The target is the universal stress protein UspA from Hyphomonadaceae, or possibly one domain of it.

Target sequence: MFKSILVPIDVEHESSWKTALPEAIELARESTGQITSVAVLKGSQFMVPGAGEPSRVEIEVSKTRNRLISILSNYQNQIEINHDVRIGRIGPQILHAATSCNADLIVMASHRPEMKDYLIGPNAVHVVRHSPRSVLVLRKFE

The starting design is a 72-residue minibinder: LLEEIRRIARRNPDIELEEYYDEETGSYHIFVRRKSRPYVVILVSSRGSPKPPAELLEYLLPLVRRMVRRRR

Folding the sequences together gives this model.
């Protein structure tokens, strides 16, 4: 039974939560568990000239949080869902978020269609290889 | 549970199942997909276990059954 599930989401790509979030809710509901959904802003996007200014960073975090809250609002009546926004390298920050919420399962999508023979994307590979917790990677082909 | 998943894959040519144990991380990996329209479910056990937890296999089995039942 899974009592605390982490669901990483890319707020700009519906494929990152369309399958993963409903499946995580189903798993957590069986144990009266909770879900934490994390969105990671890549630290590298703030390394170009001008992009790393504090006001710009705060704007991007606020936008991401609002989009995440909006996405999660469609699911809030089914289970307790918490949100988290982080900045950094996507794989490592997913692992840090899992530690922060004491997740016993990470449920994430893999959506890299440009590599036809790839089963999972590089962020999911990093999480799978380095997680001390169980990881479920889901991919739905259009 | 794992043997039942294996049996389903053997009986259904459109279902591809791959298993391997990553000795470096101590993780057991299961990849399940449909060949015609991939729907990939990847299950990784916790470190130090040669097989996934029964709870994850109990979750995975219904998903694999749904892959078989999905109609064109």
């Amino acid at each position: 039974m899974f009592k605390s599930i982490l669901v990483p989401i890319d707020v700009e790509h519906e494929s990152s939560w369309k399958t993963a979030l409903p499946e995580a809710i189903e798993l957590a509901r069986e144990s009266t568990g909770q879900i934490t959904s994390v969105a990671v802003l890549k630290g590298s996007q703030f390394m170009v000239p001008g992009a790393g200014e504090p006001s710009r960073v705060e704007i991007e975090v606020s936008k991401t949080r609002n989009r995440l809250i909006s996405i999660l609002s469609n699911y809030q009546n089914q289970i307790e869902i918490n949100h988290d926004v982080r900045i950094g390298r996507i794989g490592p920050q997913i692992l840090h978020a899992a530690t922060s919420c004491n997740a016993d399962l990470i449920v994430m999508a893999s959506h890299r269609p440009e590599m036809k023979d790839y089963l999972i994307g590089p962020n999911a590979v990093h999480v799978v290889r380095h997680s001390p917790r169980s990881v479920l990677v889901l991919r739905k082909f259009e | 549970l794992l043997e039942e998943i294996r049996r389903i894959a053997r009986r259904n040519p459109d279902i591809e199942l791959e298993e391997y144990y990553d000795e470096e991380t101590g993780s057991y990996h299961i990849f399940v997909r449909r060949k015609s329209r991939p729907y990939v479910v990847i299950l990784v056990s916790s470190r130090g276990s040669p097989k996934p937890p029964a709870e994850l296999l109990e979750y995975l089995l219904p998903l694999v059954r749904r892959m078989v039942r999905r109609r064109r």

The site centres on the target's strand running through Val135, Leu136, Val137, Leu138 and Arg139, with Met1, Phe2, two helices and several loops nearby. The binder's third strand pairs with this strand, while its second helix lies against the target's Phe2, Glu23 and Leu27. All structures and binding outcomes here are computed, not measured.

Each mutant is built on the template, the best design so far. In the questions, the residues being replaced are the binder's, and those they touch are the target's.

Q: His29 grazes Val128, Pro38 rests on Phe141, and Leu56 packs against Phe2 and Leu105. What is the predicted net effect of H29Y, P38I and L56G?

A: A net loss in predicted binding, with no reliable pose. Glycine at 56 probably empties a hydrophobic contact and loosens the helix, though any of the mutations could contribute.

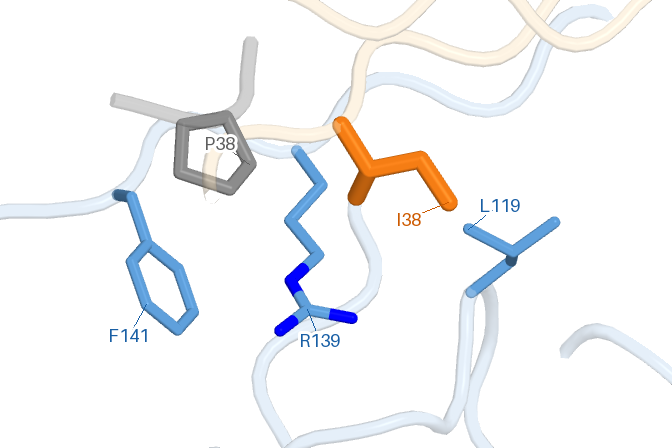
P38I laid onto the template's pose near target Leu119, Arg139 and Phe141, with the old side chain gray, the new one orange and target residues blue. Throughout, dashed lines are the polar contacts of just the one model drawn; some don't hold up in repeat predictions, and the text doesn't count them.

Q: Ser27 has no steady partner, Tyr39 lies against Lys140, and Tyr59 hydrogen-bonds to Glu23 while covering Leu27 and Leu136. Assume S27E, Y39V and Y59D are introduced. Is binding predicted to drop?

A: Yes, it is predicted to drop, and the complex cannot be modelled confidently. Aspartate at 59 would plausibly leave the leucines uncovered and repel the target's Glu23.

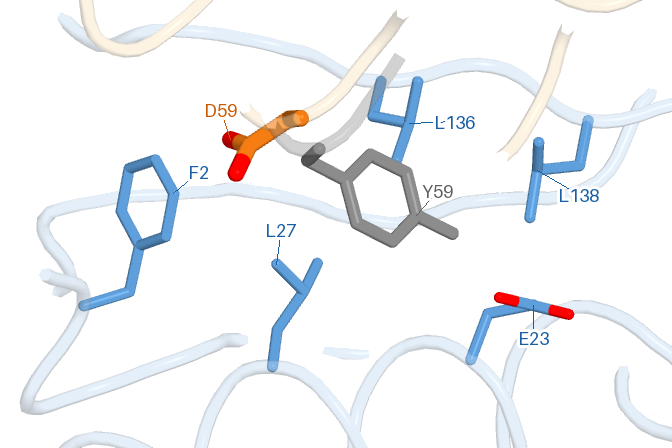
Y59D laid onto the template's pose among target Phe2, Glu23, Leu27, Leu136 and Leu138.

Q: Tyr39 contacts Lys140, and Val40 meets Arg139 through packing and a backbone hydrogen bond. Would the Y39D, V40W mutant be preferred over the template?

A: Yes, it is predicted to bind better and becomes the template. Asp39 sits against the target's Phe141. Trp40 keeps the backbone bond and spreads over the target's Ser110, Ile120, Val137, Leu138 and Arg139. The broad indole seems to fill space that valine cannot reach, although the mutations are not tested separately.

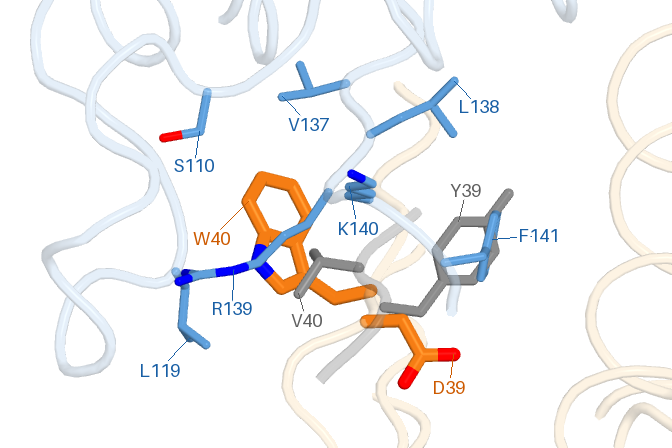
V40W and Y39D with target Ser110, Val137, Leu138, Arg139 and Phe141.

Q: His29 skims Val128, Val44 packs on Val128 and pairs with Val135, and Leu56 contacts Phe2 and Leu105. In which direction do H29W, V44A and L56F shift predicted affinity?

A: Sharply downward, leaving no dependable pose. Alanine may be too small for the contact at 44, and phenylalanine too bulky at 56.

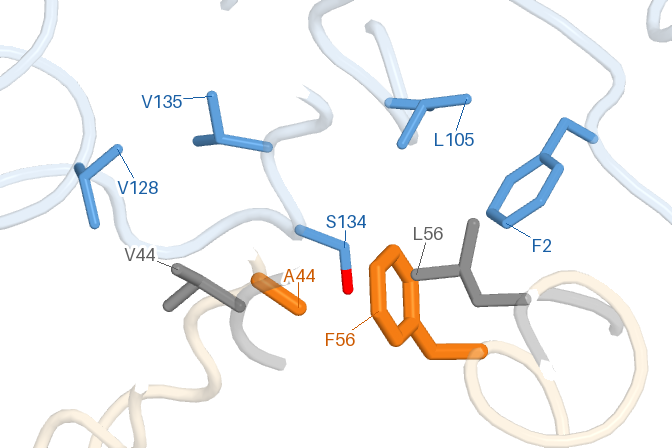
L56F and V44A with target Phe2, Leu105, Val128 and Val135.

Q: Trp40 covers the patch around Ile120 and Val137, while Ala54 has no regular contact. What net effect is expected from W40Q and A54E?

A: A net loss in modelled binding. Gln40 holds on to the target's Arg139 and hydrogen-bonds to the Leu119 backbone, but gives up the wider patch. Glu54 finds no partner, so the lost packing is the likelier cause.

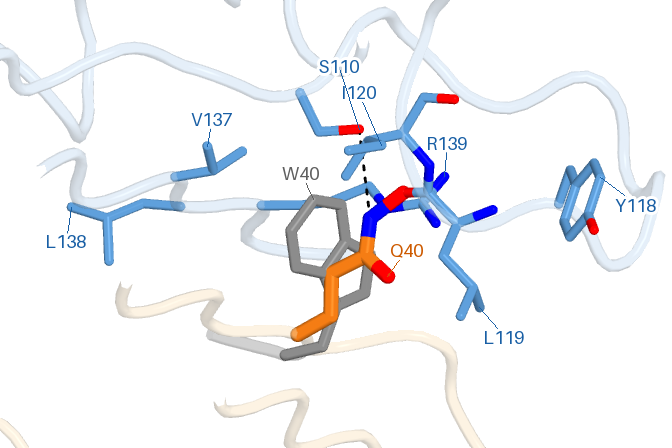
W40Q with target Ser110, Leu119, Ile120, Val137 and Arg139.

Q: Pro38 makes a backbone hydrogen bond to Arg139, Ser46 touches Arg133 and bonds to Ser134, and Glu55 sits on Met1 and Phe2. Suppose P38G, S46E and E55Q are made. Is binding predicted to fall?

A: No, it is predicted to rise greatly, and this mutant is the new template. Glu46 adds a salt bridge to the target's Arg133, and Gln55 preserves the earlier contacts. Gly38 makes only glancing contact, but the binder's Arg37 gains a backbone hydrogen bond to the target's Lys140. Charge pairing and a more flexible backbone may both help.

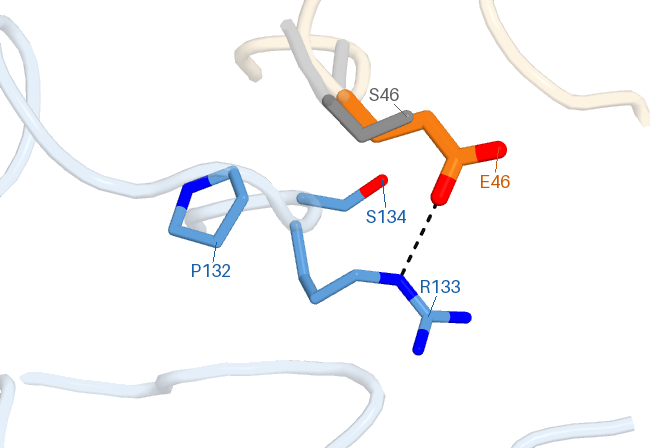
S46E with target Pro132, Arg133 and Ser134.

Q: Arg33 brushes Tyr118, Trp40 fills the Ile120 patch, and Tyr59 engages Glu23, Leu27 and Leu136. Would the R33V, W40Q, Y59W mutant be favored over the template?

A: No; predicted binding is about level, so the template stays. Val33 has no steady partner, and Gln40 packs only on the target's Leu119 and Arg139. Trp59 keeps tyrosine's contacts and also reaches the target's Leu138. A gain at 59 may be offsetting a loss at 40.

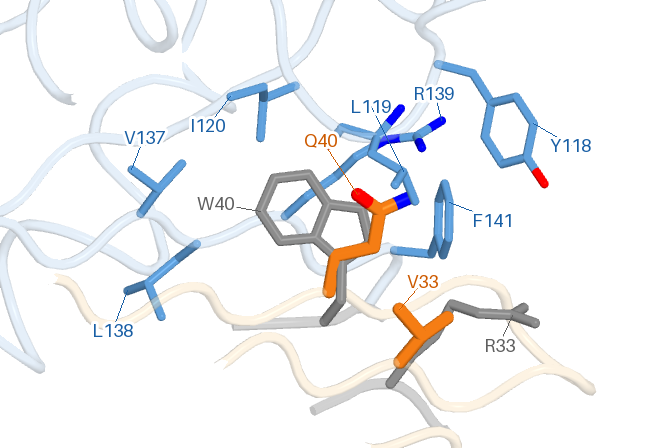
W40Q and R33V with target Tyr118, Leu119, Ile120 and Arg139.

Q: Trp40 lies on Ile120 and Val137, Val41 on Leu136, Leu138 and Phe141, and Ser45 just reaches Ser134. Which way do W40Y, V41S and S45Y move predicted affinity?

A: Steeply downward, and no convincing pose emerges. Serine at 41 probably suits its hydrophobic neighbours poorly, but the tyrosines cannot be cleared of blame.

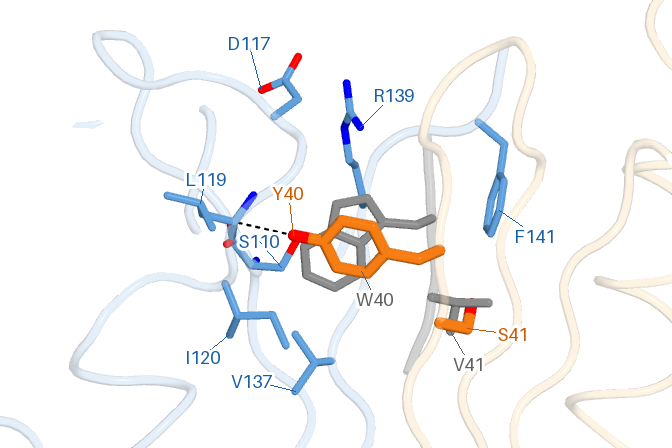
W40Y and V41S with target Ile120, Val137, Arg139 and Phe141.

Q: Arg47 bonds to the backbones of Arg129 and Pro132, Gln55 holds Met1 and Phe2, and Leu56 packs on Phe2 and Leu105. What is the computed net effect of R47K, Q55L and L56R?

A: A large loss in predicted binding. Lys47 loses the bond to the target's Pro132, Leu55 has no lasting contact, and Arg56 only grazes the target's Phe2. The binder's Glu46 salt bridge also disappears. A charge at hydrophobic position 56 may well unseat the helix.

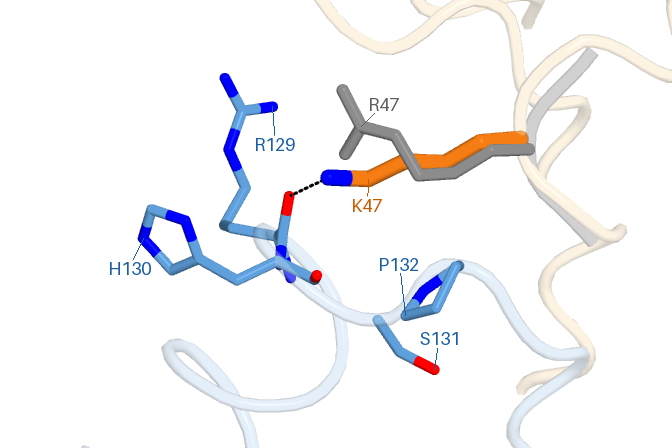
R47K with target Arg129, His130, Ser131 and Pro132.

Q: Glu24 and Glu46 form salt bridges with Arg129 and Arg133 respectively, and Ile42 pairs with Val137. Assume E24R, I42M and E46M are introduced. Is binding predicted to weaken?

A: Yes, it is predicted to weaken greatly. Both bridges vanish, as does one from the binder's Asp22. Met42 keeps the pairing and touches the target's Ile120, so the likelier problem is stripping acids from beside the target's arginines.

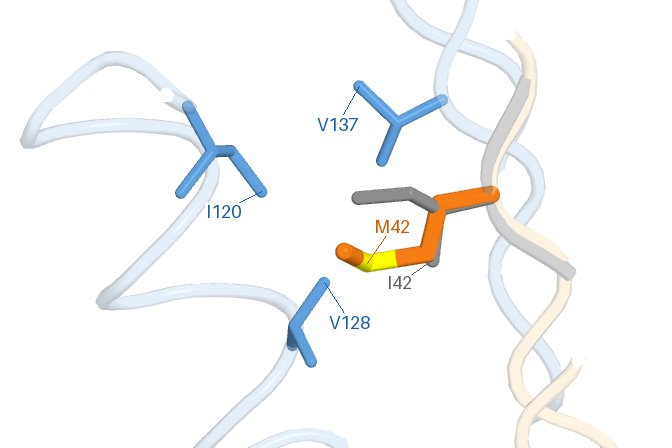
I42M with target Ile120, Val128 and Val137.

Q: Asp39 contacts Lys140 and Phe141, Val44 meets Val128 and Val135, and Arg47 bonds to Arg129 and Pro132. Would the D39E, V44I, R47Q mutant be preferred?

A: No, the template is predicted to bind far better. Ile44 and Gln47 retain their contacts, while Glu39 leaves the target's Lys140 and approaches its Glu142. Repulsion may contribute, but the contacts do not fully explain so large a loss.

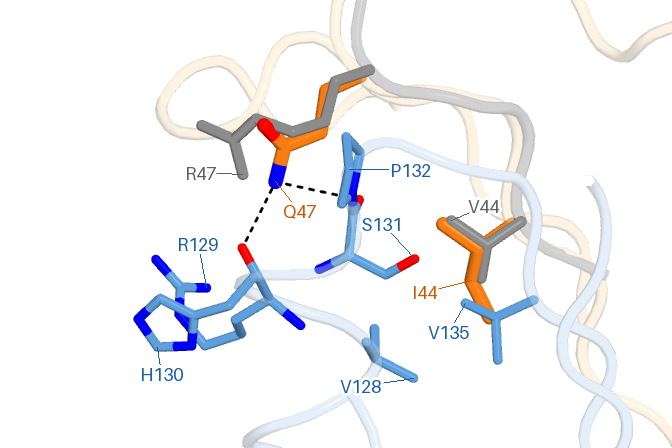
R47Q and V44I with target Val128, Arg129, Ser131, Pro132 and Val135.

Q: Gly38 skirts Asp117 and Lys140, Asp39 touches Lys140 and Phe141, and Trp40 spans the Ile120 patch. In which direction are G38P, D39P and W40V expected to shift affinity?

A: Downward; predicted affinity falls a long way. The prolines touch the target's Arg139 and Phe141, Val40 covers only its Leu119 and Arg139, and the salt bridges to its Arg129 are gone. Consecutive prolines probably distort the strand just as the indole's packing is removed.

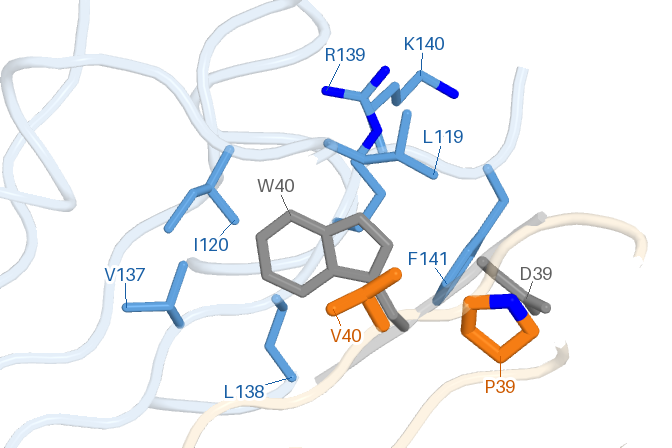
W40V and D39P with target Leu119, Ile120, Arg139, Lys140 and Phe141.

Q: Arg33 lightly touches Tyr118, Gly38 passes close to Asp117 and Lys140, and Ile42 pairs with Val137. What net effect is predicted for R33D, G38L and I42A?

A: A large net loss in modelled binding. Asp33 finds no partner, Leu38 grazes the target's Arg139, and Ala42 still pairs. Little changes apart from the loss of the binder's Arg37 bond, so the cause is unclear, though alanine may weaken the strand.

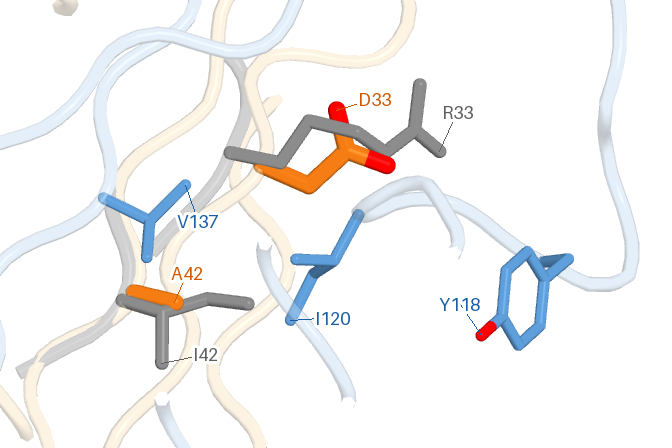
I42A and R33D with target Tyr118, Ile120 and Val137.

Q: Phe31 has no stable target contact, and Leu63 packs against Phe141. Suppose F31Y and L63F are made. Is binding predicted to drop?

A: Yes, a steep drop is predicted. Neither new ring engages the target steadily, and the binder's Met67 also leaves the target's Phe141. The larger side chains may disturb the binder's own packing.

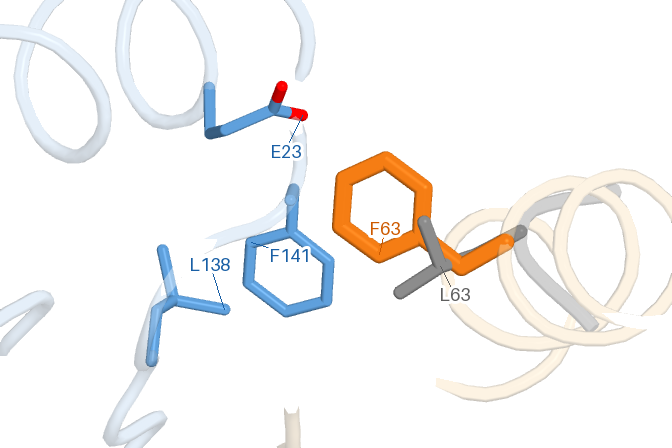
L63F with target Glu23, Leu138 and Phe141.

Q: Val41 touches Leu136, Leu138 and Phe141, Tyr59 engages Glu23, Leu27 and Leu136, and Leu63 rests on Phe141. Would the V41I, Y59W, L63Q mutant be favored?

A: Yes, it is predicted to bind better and replaces the template. Ile41 packs on the target's Leu138, which Trp59 now also reaches while keeping its Glu23 hydrogen bond. Gln63 hydrogen-bonds to the target's Glu23 and Lys140. These gains may together outweigh the lost contacts of the binder's Asp22, Arg37 and Met67.

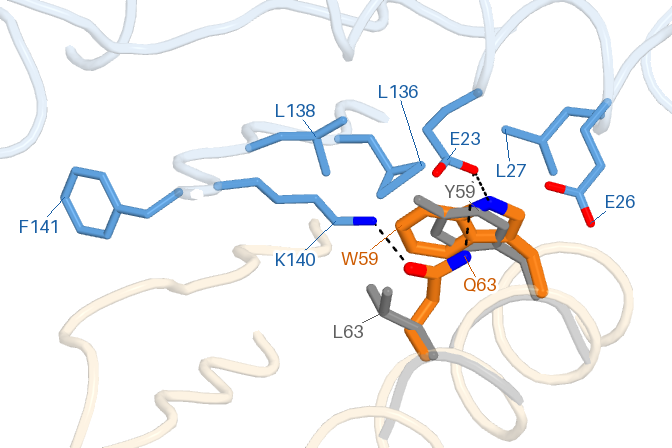
Y59W and L63Q with target Glu23, Leu27, Leu136, Leu138 and Lys140.

Q: Arg33 now has no steady contact, Asp39 lies on Lys140 and Phe141, and Trp40 fills its patch. Which way do R33V, D39R and W40Q shift predicted affinity?

A: Strongly downward. Arg39 forms a salt bridge with the target's Glu23, but the binder's Gln63 loses its bond to the target's Lys140, and Gln40 abandons most of the patch. The new bridge apparently cannot make up for this.

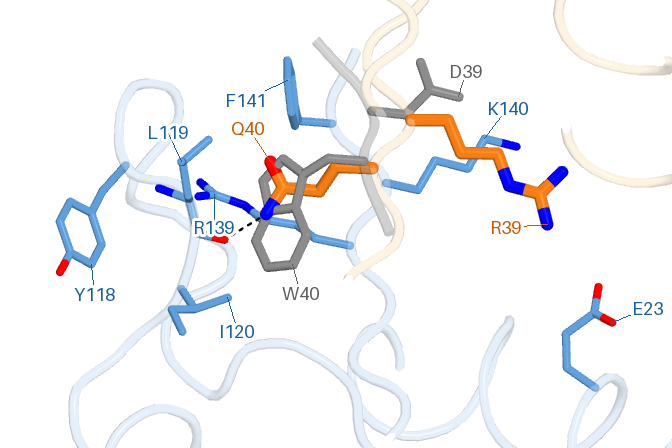
W40Q and D39R with target Glu23, Leu119, Arg139, Lys140 and Phe141.

Q: Asp39 again contacts Lys140 and Phe141, Trp40 covers Ile120 and Val137, and Pro62 has no regular partner. What is the expected net effect of D39R, W40Q and P62N?

A: A net loss in predicted binding. Arg39 now pairs with the target's Glu142, Asn62 makes no steady contact, and the binder's Gln63 loses its hydrogen bonds. Gln40 bonds to the target's Asp117 backbone, which seems a poor exchange for the indole's packing.

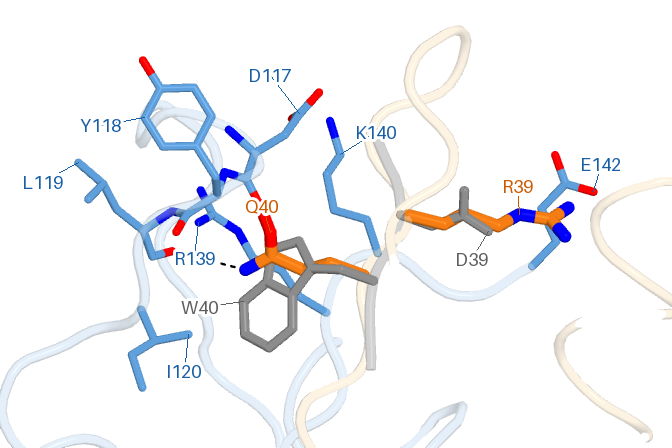
W40Q and D39R with target Asp117, Arg139, Lys140 and Glu142.

Q: Arg33 is without a steady partner, and Trp40 packs from Ser110 across to Arg139. Assume only R33V and W40Q are introduced. Is binding predicted to fall?

A: Yes, it is predicted to fall. Val33 stays out of contact, and Gln40 packs only on the target's Leu119 and Arg139, pointing again to the missing indole. This pair scarcely changed the prediction when Y59W came with it, which supports the idea that Trp59 compensated.

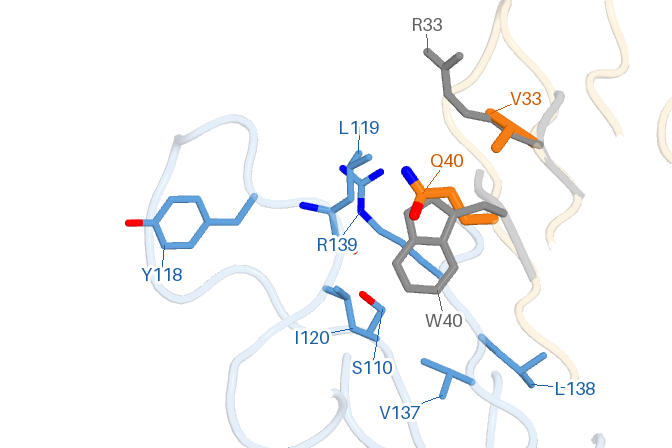
W40Q and R33V with target Ser110, Leu119, Ile120, Val137 and Arg139.

Q: Asp22 has no lasting contact, Gln55 bonds to the Met1 and Phe2 backbones, and Trp59 bonds to Glu23 while covering Leu27, Leu136 and Leu138. Would the D22W, Q55Y, W59F mutant be preferred?

A: No, the template is predicted to bind much better. Trp22 rests on the target's Arg129, Tyr55 on its Phe2, and Phe59 keeps the leucine contacts. However, positions 55 and 59 lose their hydrogen bonds, and the binder's Gln63 lets go of the target's Glu23. Packing alone appears insufficient here.

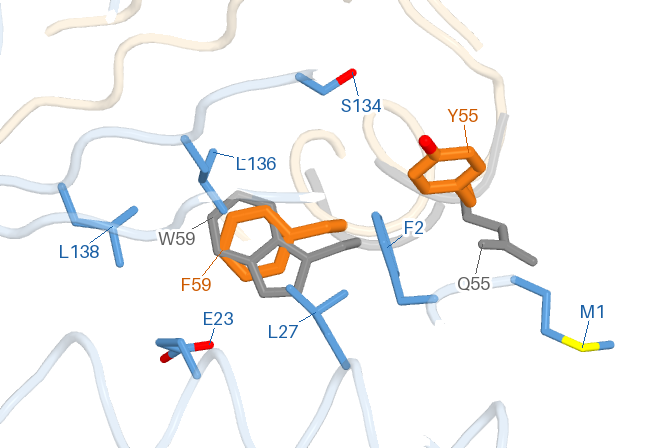
W59F and Q55Y with target Met1, Phe2, Glu23, Leu27, Leu136 and Leu138.

The best design overall carries P38G, Y39D, V40W, V41I, S46E, E55Q, Y59W and L63Q. Its modelled interface is confident, and it is predicted to bind far better than the start.

Final sequence: LLEEIRRIARRNPDIELEEYYDEETGSYHIFVRRKSRGDWIILVSERGSPKPPAQLLEWLLPQVRRMVRRRR

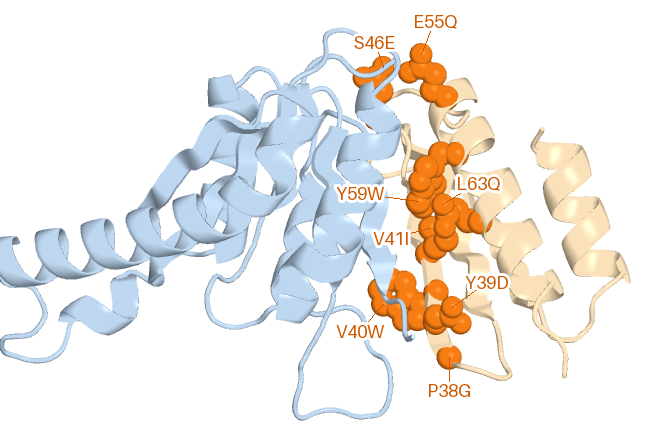
The final complex, with the target pale blue, the binder pale orange and side chains that differ from the start as orange spheres.

The predictions favor a binder strand that pairs with the target's Val135, Val137 and Arg139 through positions 44, 42 and 40. They favor tryptophan at 40 to cover the patch around the target's Ile120, and branched hydrophobic residues at 41, 42 and 44. On the binder's helix, they favor leucine at 56 against the target's Phe2 and Leu105, and at 59 a large aromatic that covers the target's leucines while hydrogen-bonding to its Glu23. Around this core, they favor binder Glu24 and Glu46 facing the target's Arg129 and Arg133, with binder Gly38, Asp39, Arg47, Gln55 and Gln63 at the edges.

Because mutations come in groups, these preferences are inferences. The predictions discourage shrinking Trp40, placing polar or charged side chains at 41 or 56, putting consecutive prolines in the strand, removing the paired acids, and trading the hydrogen bonds at 55 and 59 for packing alone.